Mutating an antibody against an SHSP domain-containing protein

The target was a small heat shock protein (SHSP) domain-containing protein from the TACK group of archaea. Its site took in the N-terminus and first strand, a middle strand and its adjoining loop, and a stretch near the C-terminus.

Target sequence: MVDQIKLSMDIPGVEKKNLELKVSEKTVIVRASAVIGKRNVHYYRRIDLPVEIDPDSVKARLTAGVLEITARIKPRGFREVTVE

Starting antibody Fv: VH: QVQLLESGGKLVKPGGSLRLSCAASGFTFSDSLMIWIRQAPGKGLEWISYIFPNEDITIYADSLMGRFTISRDNAKNSLYLQMNSLRTEDTAVYYCARGLVNPGAKDDLPVGIEHWGQGTLVTVSS VL: DIVMTQSPLSLPVTPGEPASISCRSSQSLLDFDGNTFLEWYLQKPGQSPQLLIYLVSNRASGVPDRFSGSGSGTDFTLKISRVEAEDAGVYYCMQTIQPHLTFGGGTKVEIK

The two are predicted to dock like this:
Amino acid sequence: MVDQIKLSMDIPGVEKKNLELKVSEKTVIVRASAVIGKRNVHYYRRIDLPVEIDPDSVKARLTAGVLEITARIKPRGFREVTVE
Amino acid sequence: QVQLLESGGKLVKPGGSLRLSCAASGFTFSDSLMIWIRQAPGKGLEWISYIFPNEDITIYADSLMGRFTISRDNAKNSLYLQMNSLRTEDTAVYYCARGLVNPGAKDDLPVGIEHWGQGTLVTVSS
Amino acid sequence: DIVMTQSPLSLPVTPGEPASISCRSSQSLLDFDGNTFLEWYLQKPGQSPQLLIYLVSNRASGVPDRFSGSGSGTDFTLKISRVEAEDAGVYYCMQTIQPHLTFGGGTKVEIK
């Protein structure tokens, strides 16, 4: 029962082999390239996230030129700890 | 002044789809965190999702992810909620809302819900 | 999810008398920067909710000073120093410490 953040962007013409996705707890970086017609097209996005995420939870799906990225959101603030 | 006006609420059958719209005016919509909240008849308030001013960044309640999609069109000052695979428990008044953001905070999360629309009723019934 | 528990569920009040509403959270609402993320709303009959208090004790614009909020950690109180007829409705607390926003179940204030 962990809420997720979702990011989406249009990267038409990109194949998975030409897509680089780097993540941290606070940042997503997307680099990609494609050939559309006779043009070379380059995509770059640096996204500073409004919440901290678990980088190991990141999933990415590329479908019909749309990249969707989801990640689990980390809890904020103090947590009560049970003393054993 | 600040106005938020929801529309699109109607009776739909279970399994159906419906798109709600919210027209905004009286503030800089493109700079605002926008929120959908619902209230089942005679019940309390439930957060659905919010969308940030940029980057198509959205956060969803886990139970609704995959069925509901929040979106915005800053050129039209409009917020949307696409609802799919509707169930009877989705019956509620749906509110469009503007988040109150604490200036200078290290993140852009809301510290309240400053402005609310008047709501639009969605009824899911066979 | 953070559970927000309000008491009482119903509060009949004589006009001019004080009223006090309690809200308890299942986890601390204090963040690392020292802010406490607790809000109060009023939903008058037939209306949308309206923000009364944010960050525990700050009154939203246009909210009369007879409304005051207090509390810390997990225990919070909304006080109305002298209830007026227009104060009738359902009061909700809400937490914003987590991105997943949760509301209390509500306290119905009725004017006797």
């Amino acid at each position: 029962m962990v809420d997720q953040i979702k990011l989406s962007m249009d990267i038409p013409g990109v194949e998975k082999k030409n897509l680089e996705l780097k993540v941290s707890e606070k940042t997503v970086i997307v680099r990609a390239s494609a050939v559309i017609g006779k043009r070379n097209v380059h995509y770059y996005r640096r996204i500073d996230l409004p919440v901290e995420i678990d980088p190991d939870s990141v999933k990415a799906r590329l479908t019909a030129g749309v990249l969707e990225i989801t990640a689990r959101i980390k809890p904020r603030g103090f947590r009560e700890v049970t003393v054993e | 002044q600040v106005q938020l006006l929801e529309s699109g609420g109607k009776l739909v059958k279970p399994g159906g789809s419906l798109r709600l719209s919210c027209a905004a005016s009286g503030f800089t919509f493109s700079d605002s965190l926008m929120i959908w909240i619902r209230q089942a008849p005679g019940k309390g308030l439930e957060w659905i999702s919010y969308i940030f001013p940029n980057e198509d960044i959205t956060i969803y309640a886990d139970s609704l992810m995959g069925r509901f999609t929040i979106s915005r069109d800053n050129a039209k000052n409009s917020l949307y909620l696409q609802m799919n695979s509707l169930r009877t428990e989705d019956t509620a008044v749906y509110y469009c809302a503007r988040g109150l953001v604490n200036p200078g905070a290290k993140d852009d999360l809301p510290v309240g819900i400053e402005h609310w629309g008047q709501g639009t009723l969605v009824t899911v019934s066979s | 999810d953070i559970v927000m528990t309000q008491s009482p569920l119903s509060l009949p009040v004589t006009p001019g008398e004080p009223a006090s509403i309690s809200c308890r959270s299942s986890q601390s609402l204090l963040d690392f920067d020292g802010n406490t993320f607790l809000e109060w709303y009023l939903q008058k009959p037939g209306q949308s909710p309206q923000l009364l208090i944010y960050l525990v004790s700050n009154r939203a614009s246009g909210v009369p000073d007879r409304f005051s909020g207090s509390g810390s950690g997990t225990d919070f109180t909304l006080k109305i120093s002298r209830v007026e007829a227009e104060d009738a409705g359902v009061y909700y607390c809400m937490q914003t410490i987590q991105p997943h926003l949760t509301f209390g179940g509500g306290t119905k204030v009725e004017i006797k």

H: and L: mark the antibody's heavy and light chains, each numbered sequentially, and unprefixed residues are the target's. All structures and binding effects here were computed, not measured. Each trial was compared with the parent, the best design up to then.

Trial 1 made L:Pro99Ala in CDR-L3, where the proline packed against Ile73. The predicted consequence was a large improvement in binding, and this became the parent. The alanine lay against Asp3 and hydrogen-bonded to it through its backbone, while H:Asp108 gained a backbone bond with Pro50. Proline has no amide hydrogen, so replacing it probably freed a donor for Asp3.

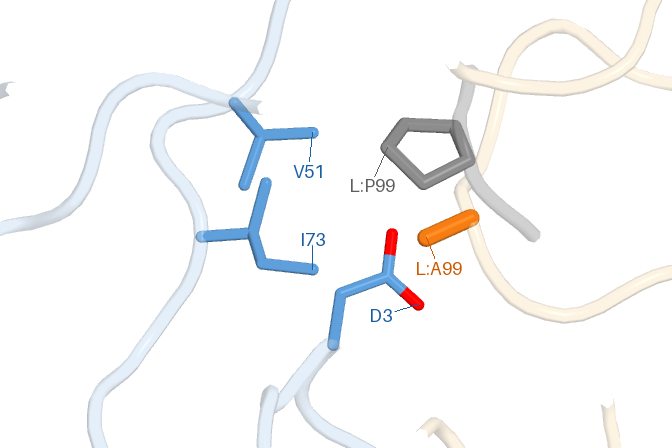
L:Pro99Ala with Asp3, Val51 and Ile73, showing the old side chain in gray, the new in orange and target residues in blue. The close-ups each come from a single predicted structure, whose polar contacts are dashed; a bond that most other predictions lack is treated as absent in the text.

Trial 2 combined H:Val101Ile, at a CDR-H3 position without steady target contact, with L:Ala99Pro, at the alanine bonded to Asp3. As I read the prediction, this was a large loss for binding. H:Ile101 made no steady contact either, and the proline returned to Ile73, giving up Asp3. Given trial 1, the proline was the likely cause.

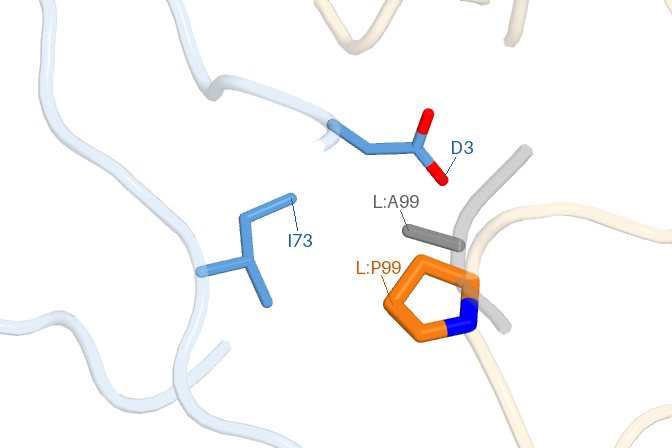
L:Ala99Pro with Asp3 and Ile73.

Trial 3 made H:Ile57Glu, L:Asp31Trp, L:Gln98Glu and L:His100Tyr. The isoleucine packed on Ile5 and Pro50, the aspartate lay against Arg76, the glutamine grazed Asp3 and the histidine hydrogen-bonded to it. Following these mutations, the target was expected to be bound far worse than by the parent. No reliable pose emerged. Carboxylates in a hydrophobic patch and beside Asp3 were plausible liabilities, though neither was tested alone.

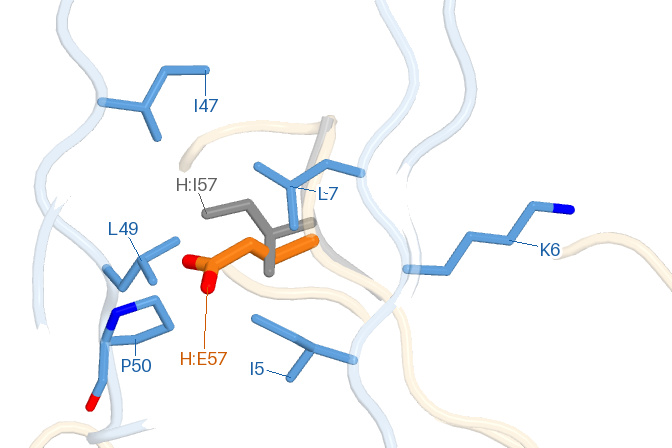
H:Ile57Glu laid onto the parent's pose, with Ile5, Leu7 and Pro50.

Trial 4 made H:Phe52Leu, H:Asp108Gly, H:Leu109Phe and L:Phe32His. H:Phe52 and H:Asp108 touched Pro50, H:Leu109 touched Val51 and Arg76, and L:Phe32 covered Arg76, Gly77 and Phe78. Modelled binding with this set worsened sharply. The antibody could not be placed with confidence; perhaps too much nonpolar packing had been disturbed at once.

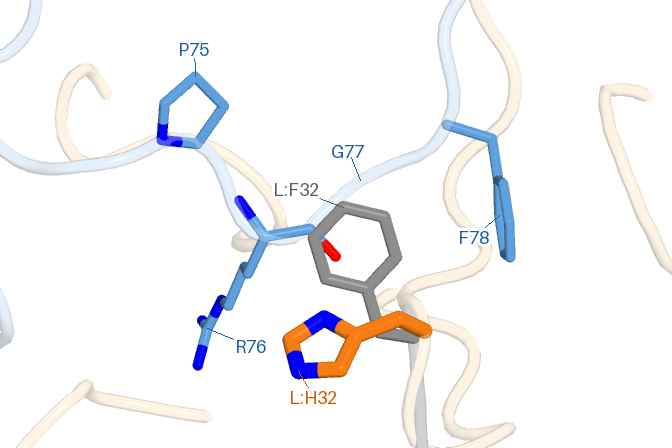
L:Phe32His laid onto the parent's pose, with Arg76, Gly77 and Phe78.

Trial 5 made H:Asp56Gly and H:Ile59Phe in CDR-H2. The aspartate paired backbones with Ser8 and formed a salt bridge with Arg45, and the isoleucine packed on Ile5. With these mutations, predicted binding came out weaker than the parent's. The glycine only brushed Lys6, and the phenylalanine left Ile5 for Asp3, Gln4 and Ile73. Either change could have loosened the hold on the first strand.

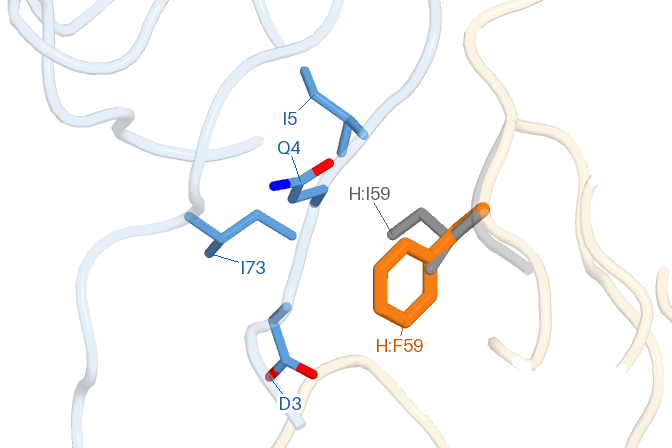
H:Ile59Phe with Asp3, Gln4, Ile5 and Ile73.

Trial 6 made H:Asp56Lys, at the residue facing Ser8 and Arg45, and H:Asp108Glu, at the one bonded to Pro50. Once these were made, the computed interaction was strengthened, and both were carried forward. The lysine kept the Ser8 backbone bond and packed on Leu7, as H:Ile57 now did too, while the glutamate held Pro50 as before. Better coverage of Leu7 may have outweighed the lost salt bridge.

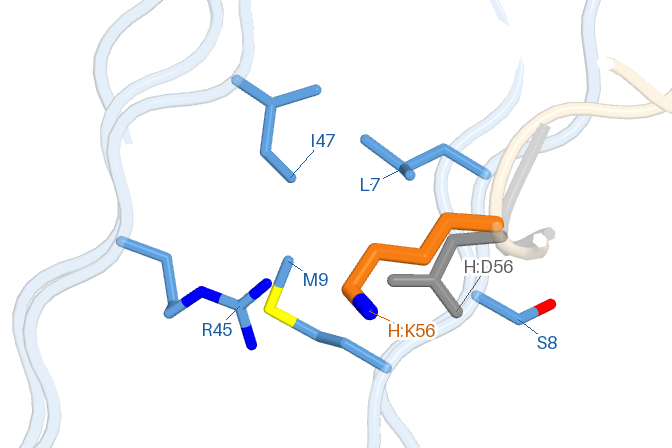
H:Asp56Lys with Leu7, Ser8 and Arg45.

Trial 7 made H:Glu55Asp, H:Lys56Asn, L:Gln98Arg and L:His100Tyr. The glutamate had no steady contact in this parent, the lysine met Leu7 and Ser8, the glutamine grazed Asp3, and the histidine touched Met1 and bonded to Asp3. The predicted consequence was improved binding, and this became the parent. H:Asp55 formed a salt bridge with Arg45 and packed on Ile47, H:Asn56 hydrogen-bonded to Ser8, and L:Arg98 paired with Asp3. L:Tyr100 kept the packing and the backbone bond to Asp3. Better charge matching was a plausible reason, although no mutation could take sole credit.

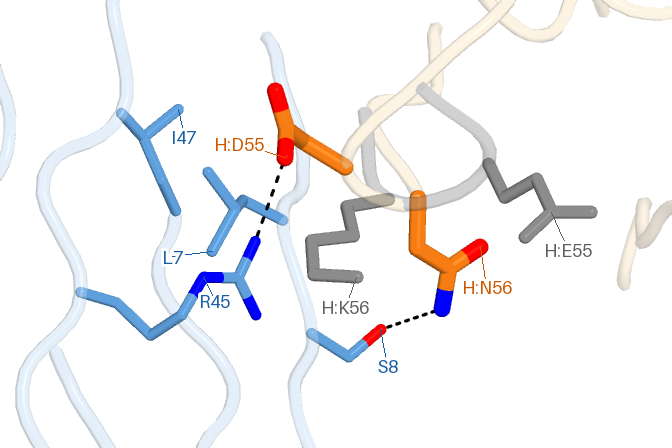
H:Lys56Asn and H:Glu55Asp with Leu7, Ser8, Arg45 and Ile47.

Trial 8 made H:Ile59Gln, at the contact with Ile5, and L:Tyr100His, at the ring against Met1 and Asp3. The way I see it, this was a large predicted loss. It yielded no trustworthy pose. Earlier parents had accommodated the histidine, so I suspected the polar glutamine against hydrophobic Ile5.

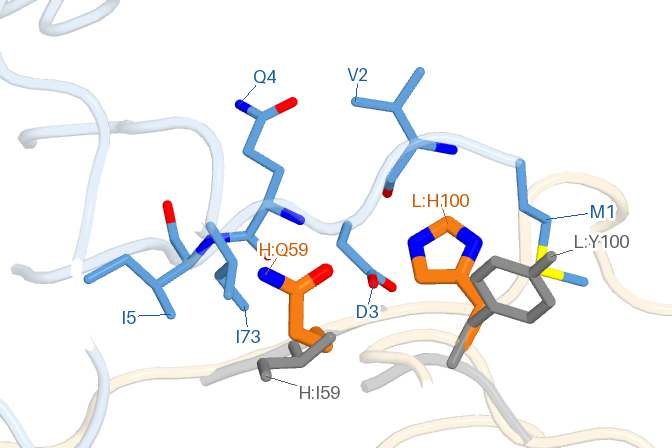
H:Ile59Gln and L:Tyr100His laid onto the parent's pose, with Met1, Asp3 and Ile5.

Trial 9 made H:Thr58His, H:Glu108Tyr, L:Ile97Val and L:Tyr100Phe. The threonine bonded to the Lys6 backbone, the glutamate held Pro50, the isoleucine met Arg76 and Gly77, and the tyrosine met Met1 and Asp3. Following these mutations, the target was expected to be bound worse than by the parent. The pose shifted: H:His58 paired with Ser8 instead of Lys6, and H:Asp55 and H:Asn56 lost their partners. The other mutated residues kept their backbone bonds, so slipped strand pairing seemed the likeliest cost.

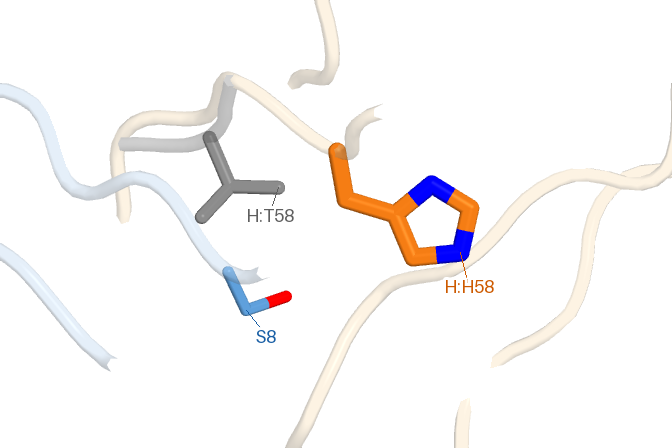
H:Thr58His with Ser8, the parent laid onto the new pose.

Trial 10 made H:Asn56Ile and H:Glu108Ile, replacing polar residues bonded to Ser8 and Pro50, respectively. Modelled binding with this pair worsened. Both isoleucines made backbone bonds to those partners, and H:Ile56 packed on Leu7, but H:Asp55 lost Arg45 and Ile47, and H:Leu109 lost Arg76. Touching Leu7 was apparently not enough when neighbouring contacts gave way.

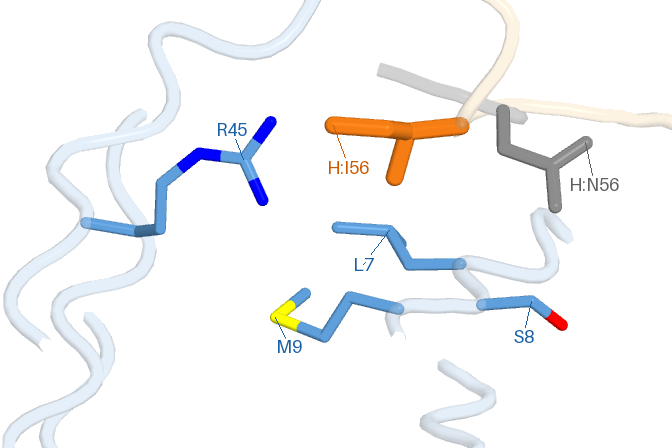
H:Asn56Ile with Leu7, Ser8 and Arg45.

Trial 11 made L:Thr96Arg, where the backbone bonded to Arg76, and L:Tyr100Thr, at the ring on Met1 and Asp3. With these, computed binding came out far weaker than the parent's. L:Arg96 kept the backbone bond and L:Thr100 hydrogen-bonded to Asp3, but the ring's packing disappeared, and CDR-H3 lost packing on Val51 and Arg76. The missing ring, a positive charge near Arg76, or both could have been responsible.

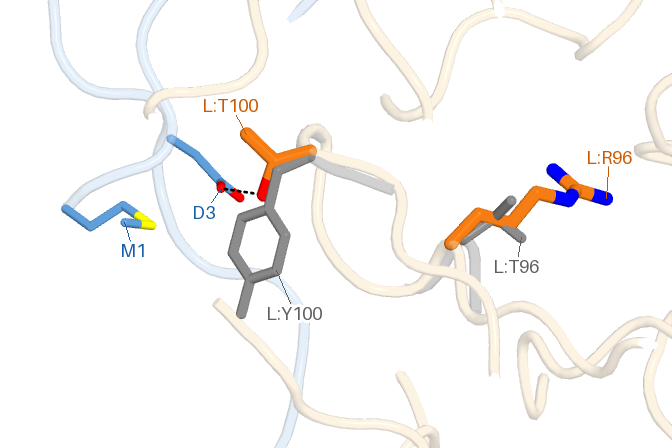
L:Tyr100Thr and L:Thr96Arg with Met1 and Asp3.

Trial 12 made L:Tyr100Phe alone, at the same contact with Met1 and Asp3. Once it was made, the predicted interaction was about as strong as before, and the parent stayed. Phenylalanine reproduced the packing and the backbone bond, suggesting that the hydroxyl contributed little.

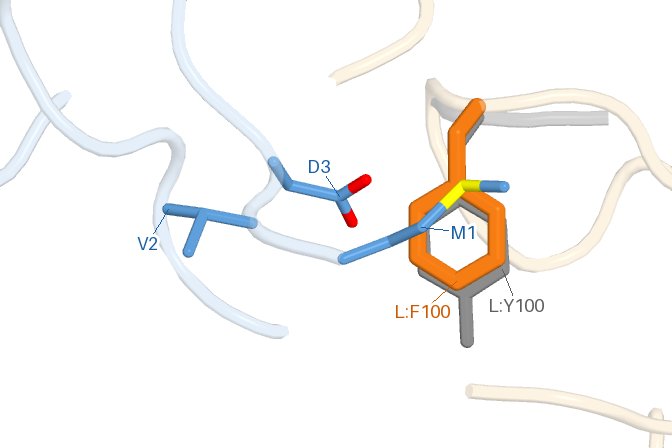
L:Tyr100Phe with Met1, Val2 and Asp3.

Trial 13 made H:Lys106Pro, L:Phe32Tyr, L:Phe37Tyr and L:Tyr100Gln. The lysine had no steady contact, both phenylalanines touched Arg76, L:Phe32 also covered Gly77 and Phe78, and the tyrosine lay on Met1 and Asp3. The predicted consequence was worse binding. H:Pro106 stayed clear of the target. L:Tyr32 bonded to Gly77 but lost Arg76, which gained bonds to L:Tyr37 and L:Asp31. L:Gln100 kept only its backbone bond, and L:Asp1 and H:Asp62 lost contacts with Met1 and Val2, respectively. The new polar bonds apparently did not repay these losses.

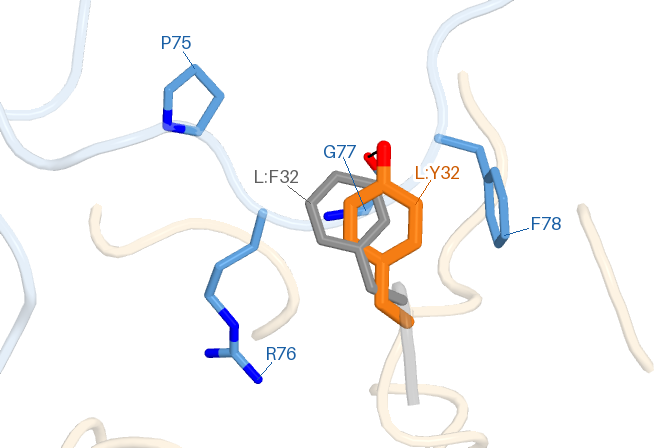
L:Phe32Tyr with Arg76, Gly77 and Phe78.

Trial 14 made H:Asp107Tyr, L:Asp31Tyr, L:Phe37Val and L:Tyr100Phe. H:Asp107 formed a salt bridge with Arg76 and touched Val51, L:Asp31 and L:Phe37 packed on Arg76, and L:Tyr100 met Met1 and Asp3. To my eye, the prediction amounted to a large loss. No convincing pose was found. Since L:Tyr100Phe was neutral alone, stripping Arg76 of acidic and aromatic neighbours was the probable cause.

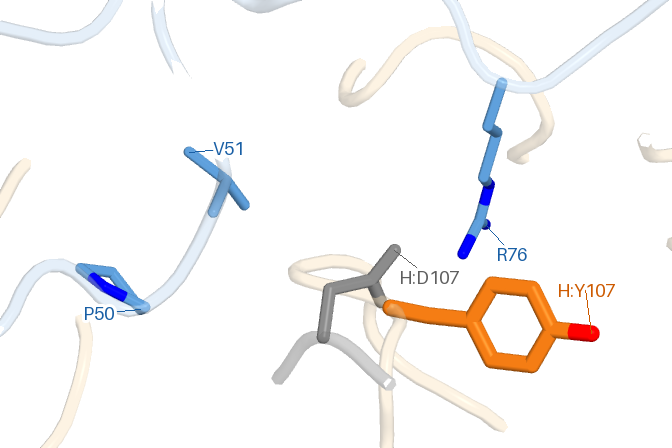
H:Asp107Tyr laid onto the parent's pose, with Pro50, Val51 and Arg76.

Trial 15 made L:Ile97Val and L:Tyr100Pro, at residues whose backbones bonded to Arg76 and Asp3, respectively. Following these mutations, the target was expected to be bound far worse than by the parent. The pose was unresolved. The valine had kept its bond in trial 9, so I suspected the proline, which removed both the aromatic ring and the amide hydrogen available to Asp3.

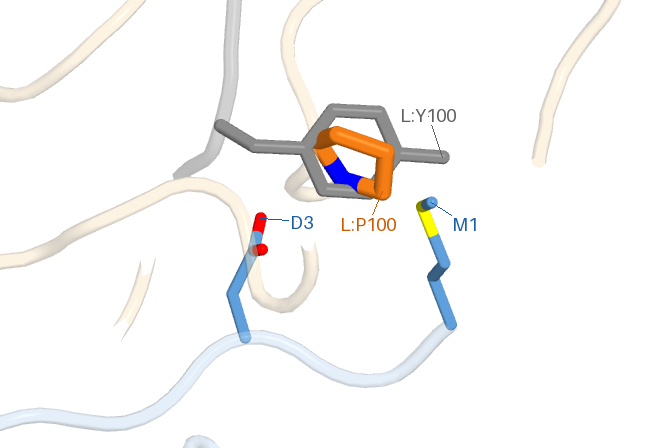
L:Tyr100Pro laid onto the parent's pose, with Met1 and Asp3.

The best design was therefore that of trial 7, carrying H:Glu55Asp, H:Asp56Asn, H:Asp108Glu, L:Gln98Arg, L:Pro99Ala and L:His100Tyr. It had a confidently modelled interface and was predicted to bind far better than the start.

Final antibody: VH: QVQLLESGGKLVKPGGSLRLSCAASGFTFSDSLMIWIRQAPGKGLEWISYIFPNDNITIYADSLMGRFTISRDNAKNSLYLQMNSLRTEDTAVYYCARGLVNPGAKDELPVGIEHWGQGTLVTVSS VL: DIVMTQSPLSLPVTPGEPASISCRSSQSLLDFDGNTFLEWYLQKPGQSPQLLIYLVSNRASGVPDRFSGSGSGTDFTLKISRVEAEDAGVYYCMQTIRAYLTFGGGTKVEIK

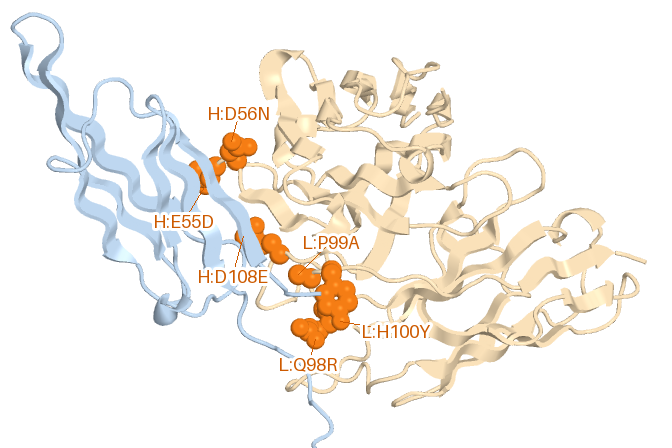
The final complex, with the target pale blue, the antibody pale orange and side chains that differ from the start as orange spheres.

At the target's N-terminus, the predictions favoured a CDR-L3 built around Asp3: a positive L:Arg98, free backbone amides at L:Ala99 and L:100, and tyrosine or phenylalanine at L:100 to cover Met1. Along the first strand they favoured H:Thr58 paired with Lys6, aliphatic H:Ile57 and H:Ile59 against Ile5, polar H:Asn56 at Ser8, and acidic H:Asp55 reaching over to Arg45. Pro50 and Val51 were held by H:Phe52, H:Glu108 and H:Leu109, while Arg76 suited acidic H:Asp107 and the rings of L:Phe32 and L:Phe37.

The clearest thing to avoid was proline at L:99. With less certainty, because the mutations came in groups, the predictions also disfavoured losing the ring at L:100, placing polar side chains against Ile5, shifting the strand pairing and removing the acids around Arg76.